Client: A phenylalanine on one of its strands stands out on my target, a bacterial PqqD family protein. How do changes to my nanobody affect the fit around that site?

The target sequence is: METIDTILDFLRREGRLTELAVSPSGFVFDPRSGQSYTLNPTGVFFLTQLRDGGDAATAASAAAEQFGVSCALTRGAVEGFVRQLKRVLA

The starting nanobody is: DVQLVESGGGLVHPGGSLRLSCAASGRTFSLNLMGWFRQAPGKDREFVAAIRWRGGITYYADSVQGRFTISRDNDKNSVYLQMNSLKPEDTAVYYCAAQRSGKVRGGLSPIDYWGRGTQVTVSS

Consultant: That is the target's F27, numbering each chain sequentially rather than by an antibody scheme. The nanobody's L33, F47, A50 and Y59 gather around it, while CDR3 runs along the target's S36 to N40 and reaches a helix at Q84. Every structure and outcome here is a computed prediction, with nothing measured in an assay.

Client: The nanobody's A50, in CDR2, rests against the target's F27. What does A50H do?

Consultant: It is predicted to weaken binding sharply, and the mutant has no reliable placement on the target. Histidine probably needs more room than the ring leaves.

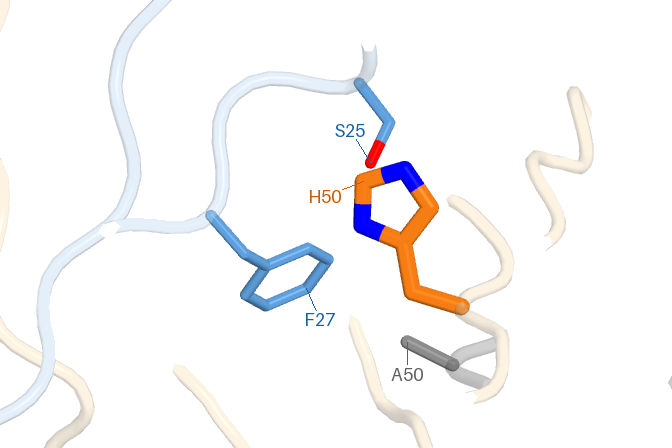
A50H near the target's S25 and F27, with the old side chain gray, the new one orange and target residues blue. The close-ups each come from a single predicted structure, whose polar contacts are dashed; a bond that most other predictions lack is treated as absent in the text.

Client: In CDR3, L108 lies against the target's Y37, L39, Q84 and V88. What about L108Q?

Consultant: Predicted binding is far weaker, with no dependable arrangement of the complex. Glutamine is similar in size, but its polar amide likely suits this mostly hydrophobic patch poorly.

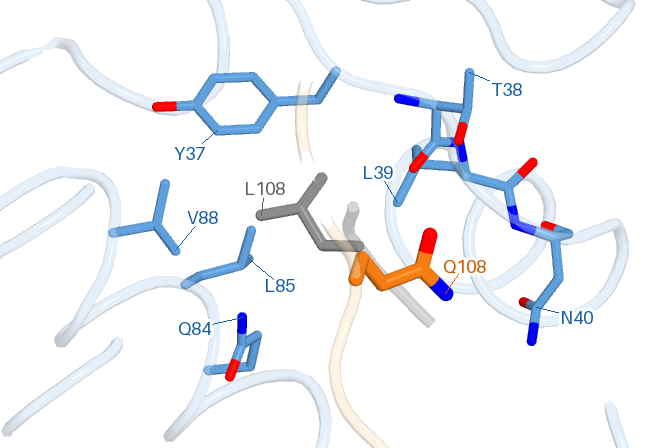
L108Q laid onto the earlier design's pose, with the target's Y37 to N40, Q84, L85 and V88.

Client: And L108G, at that same patch?

Consultant: Again a large predicted weakening, and the binding geometry is uncertain. Glycine presumably leaves empty the space that leucine fills.

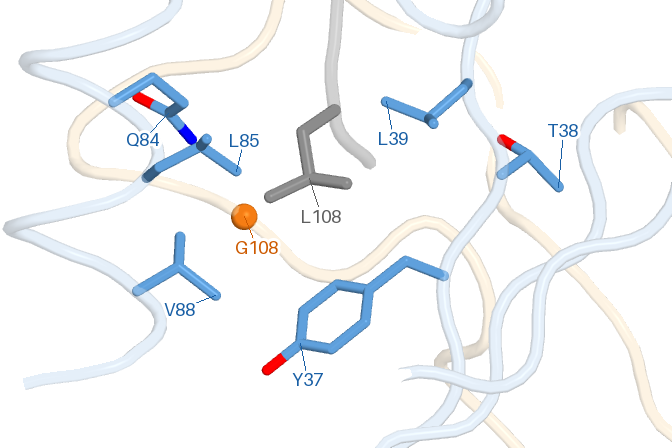
L108G laid onto the earlier design's pose, with the target's Y37, L39, Q84 and V88.

Client: What about G107D/I111N in CDR3? G107 and I111 form backbone hydrogen bonds with the target's N40 and S36 respectively, and I111 also leans on S36 and Y37.

Consultant: The pair is predicted to weaken binding greatly, and no trustworthy complex emerges. Burying aspartate's charge or losing isoleucine's nonpolar surface could be costly, but their effects can't be separated.

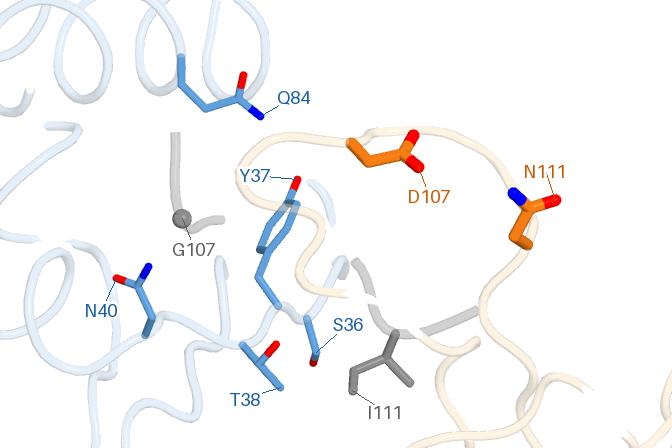
G107D/I111N laid onto the earlier design's pose, with the target's S36, Y37, T38, N40 and Q84.

Client: In the same loop, G106 only grazes the target's G80, F81 and Q84, and P110 sits against Y37. How does G106L/P110S fare?

Consultant: Modelled binding weakens steeply, leaving the nanobody's position unclear. Leucine may crowd the helix, or serine may cover Y37 too little.

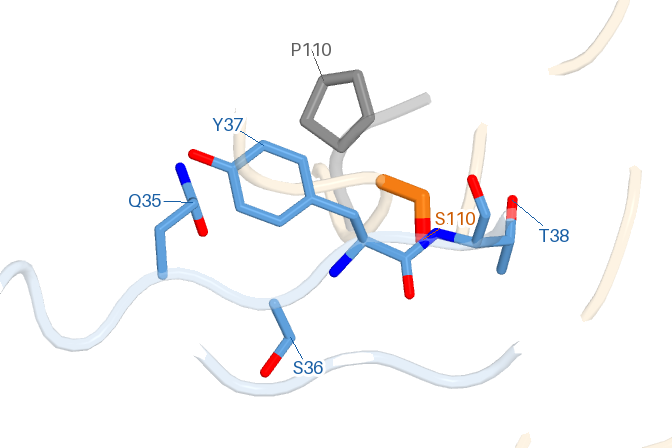
P110S laid onto the earlier design's pose, with the target's Q35 to T38.

Client: What about S109R/P110R? S109 pairs its backbone with the target's T38, next to P110's contact with Y37.

Consultant: This is predicted to strengthen binding greatly, so it becomes the best design so far and both changes carry forward. R109 keeps the backbone bond. R110 still lies against Y37 and adds a hydrogen bond to the target's Q35. Arginine's long stem can cover a ring while its tip reaches a polar partner, which may explain the gain, though neither change is assessed alone.

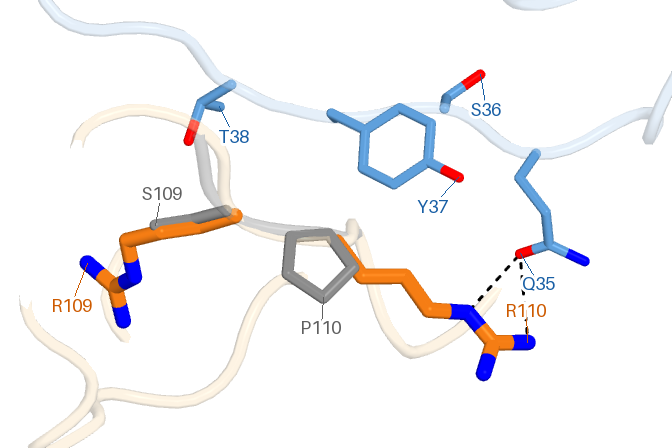
S109R/P110R beside the target's Q35, S36, Y37 and T38.

Client: On that design, what does G107Y do? The glycine offers only its backbone bond to the target's N40.

Consultant: Predicted binding strengthens clearly, and Y107 joins both arginines in the best design so far. The backbone bond survives, and the ring settles among the target's N40, T42, G43, G80 and F81. Tyrosine also hydrogen-bonds to the backbone of A77, and its own backbone bonds to Q84. The target's two glycines probably leave a hollow between helices that a ring can fill.

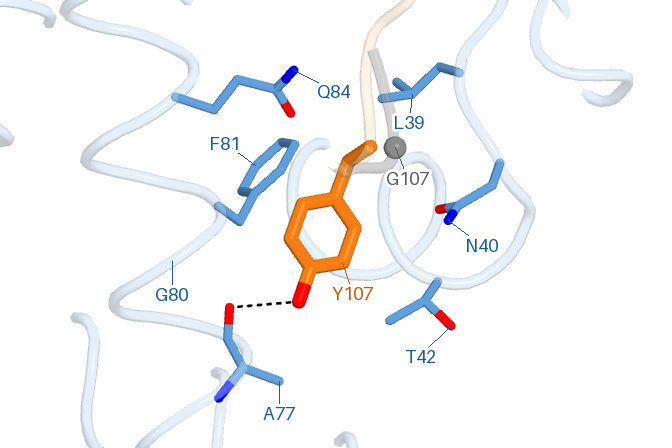
G107Y among the target's N40, T42, A77, G80, F81 and Q84.

Client: L33, in CDR1, touches the target's F27, and R109 pairs with T38. What about L33K/R109N?

Consultant: Against the best design so far, binding is expected to be much weaker, and the complex can't be modelled with confidence. Lysine puts a charge at a hydrophobic contact, and asparagine tends to suit strands poorly. Either could be responsible.

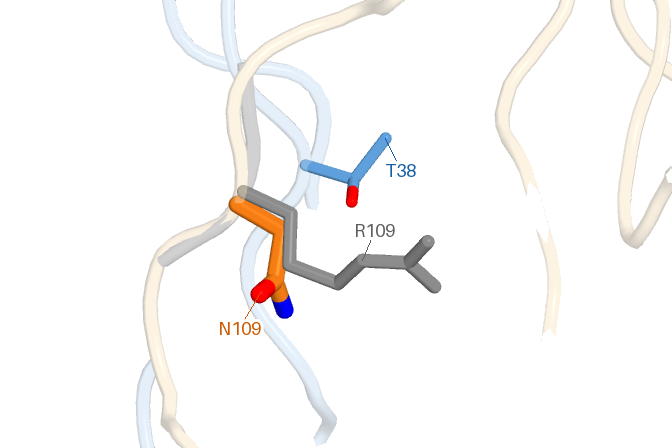
R109N beside the target's T38.

Client: And R109Y alone, at that backbone pairing with T38?

Consultant: It is predicted to weaken binding substantially. Yet the T38 bond remains, and the nanobody's G106 even gains a backbone hydrogen bond to the target's N40. The contacts don't explain this loss.

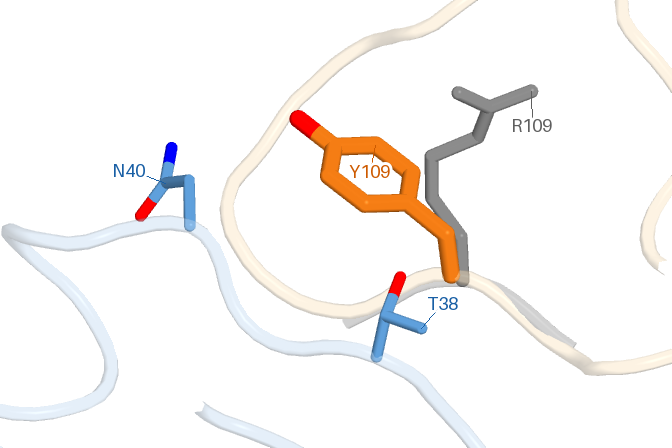
R109Y with the target's T38 and N40.

Client: What about R105H/R109V? R105, also in CDR3, now just brushes the target's Q84, while R109 pairs with T38.

Consultant: The prediction is for far weaker binding, without a credible docked arrangement. Position 109 may prefer a long, flexible side chain to branched valine, but the histidine could contribute too.

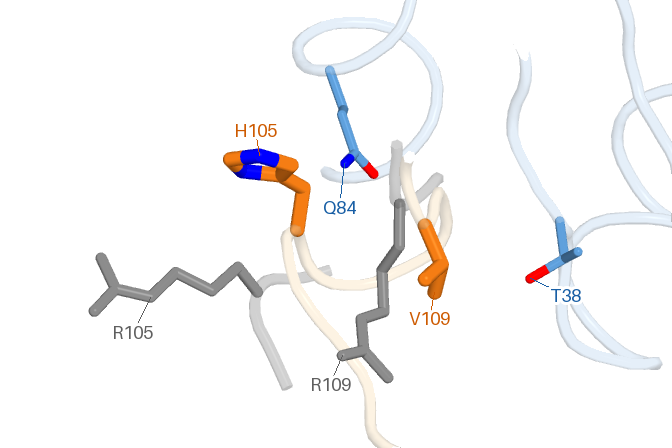
R105H/R109V with the target's T38 and Q84.

Client: What does L108G do with Y107 and both arginines present? The leucine now contacts the target's Y37, L39 and V88, and its backbone bonds to Q84.

Consultant: Here too it weakens predicted binding severely. The Q84 bond stays, but the hydrophobic contacts vanish. Elsewhere, the nanobody's L33 loses F27, Y59 loses S25 and Y107 loses G80, while its F37 gains F27 and D44 gains P31. That shuffling suggests leucine helps seat the whole nanobody.

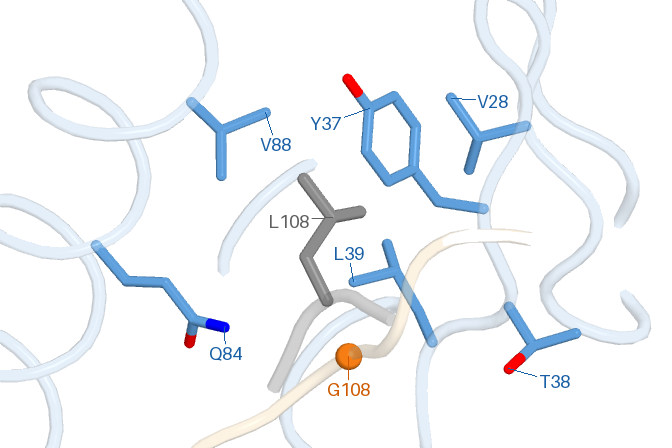
L108G with the target's V28, Y37, L39, Q84 and V88.

Client: How about R109Q, again opposite the target's T38?

Consultant: Predicted binding stays about level, and the best design so far keeps R109. Glutamine makes the same backbone bond, so the positive charge seems dispensable. Both side chains are long, flexible and polar, which may be what tyrosine lacks.

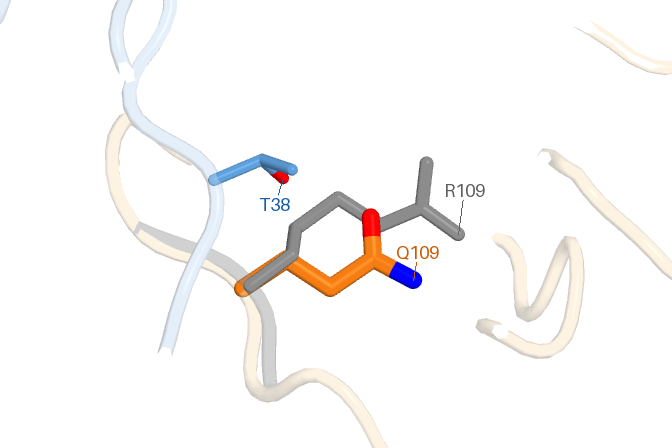
R109Q beside the target's T38.

Client: And R105K, where arginine has only that faint contact with Q84?

Consultant: No real difference in binding is predicted, so R105 stays. Lysine is just as marginal at Q84, and swapping similar side chains at the rim likely disturbs little.

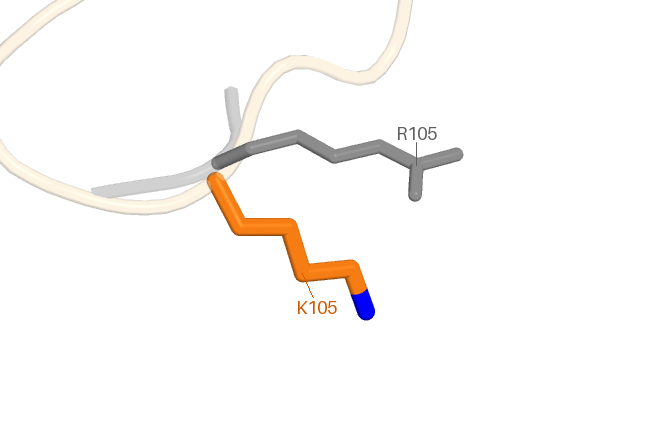
R105K, with no target residue close enough to be drawn.

Client: What about R110T/I111Q? R110 now contacts only the target's Y37. I111 pairs its backbone with S36 and lies along S36, Y37 and T38.

Consultant: Together they are expected to weaken binding heavily, and the fit is left unresolved. Shortening one side chain and making the other polar may uncover Y37. Both mutants with an amide at 111 fare badly, but each carries a second change.

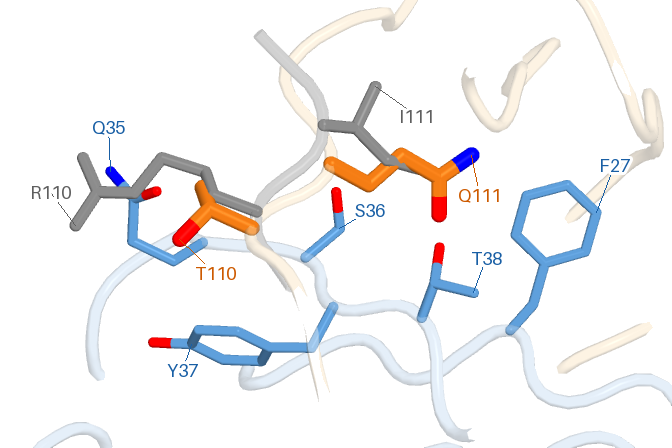
R110T/I111Q with the target's F27 and Q35 to T38.

Client: Y107 fills the hollow by the target's G43, G80 and F81, and L108 covers Y37, L39 and V88. What does Y107Q/L108Y do?

Consultant: Computed binding is much weaker, with no convincing placement. Glutamine gives up the ring, and tyrosine may be too bulky for leucine's patch. The blame can't be divided.

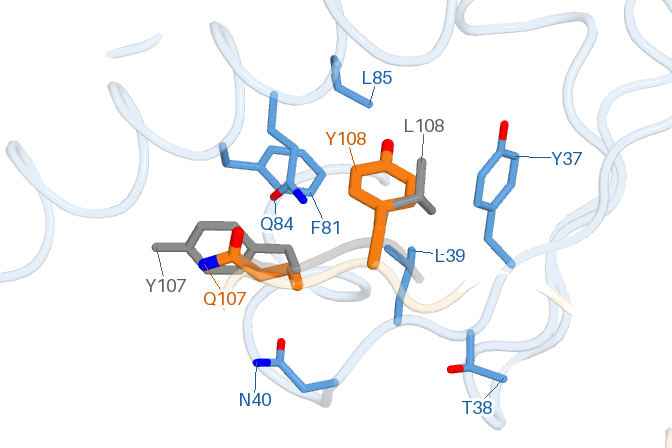
Y107Q/L108Y with the target's Y37 to N40, F81, Q84 and L85.

Client: And G106P/Y107F? G106 lightly touches the target's N40 and Q84, while Y107 occupies the hollow and bonds to A77.

Consultant: This leaves predicted binding essentially unchanged, and neither change is kept. Proline makes the same light contacts. F107 retains the backbone bonds to N40 and Q84 and nestles against T42, F46, A77, G80 and F81, though the A77 hydrogen bond goes and the nanobody's I111 loses T38. The ring probably matters more than the hydroxyl, unless proline masks a loss.

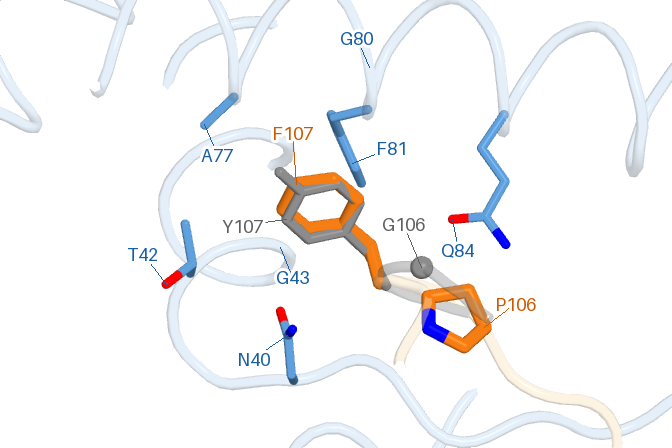
G106P/Y107F with the target's N40, T42, G43, A77, G80, F81 and Q84.

Client: Which design comes out best overall?

Consultant: G107Y/S109R/P110R, which is predicted to bind far more strongly than the start, with moderate confidence in the modelled interface.

Its sequence is: DVQLVESGGGLVHPGGSLRLSCAASGRTFSLNLMGWFRQAPGKDREFVAAIRWRGGITYYADSVQGRFTISRDNDKNSVYLQMNSLKPEDTAVYYCAAQRSGKVRGYLRRIDYWGRGTQVTVSS

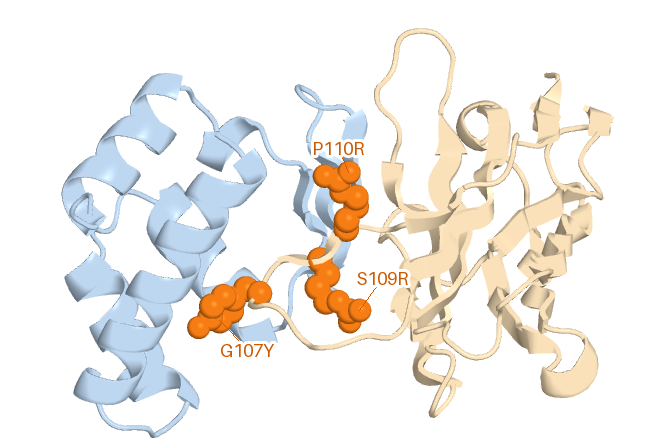
The whole final complex, with the target pale blue, the nanobody pale orange and side chains that differ from the start as orange spheres.

Client: So what does this target want from a binder?

Consultant: The predictions favor a CDR3 whose backbone pairs with the target's S36, T38 and N40 through positions 111, 109 and 107. They favor an aromatic ring at 107, between the target's helices, and leucine at 108, against Y37, L39 and V88. Arginine or glutamine suits 109, and arginine at 110 and isoleucine at 111 cover Y37, although the evidence for those last two comes from paired changes. Around the target's F27, they favor keeping 50 small and, less certainly, 33 hydrophobic. Lysine at 105 is tolerated, as is proline at 106 alongside F107. They argue against histidine at 50, glycine or glutamine at 108, tyrosine at 109 and, tentatively, polar replacements at 111.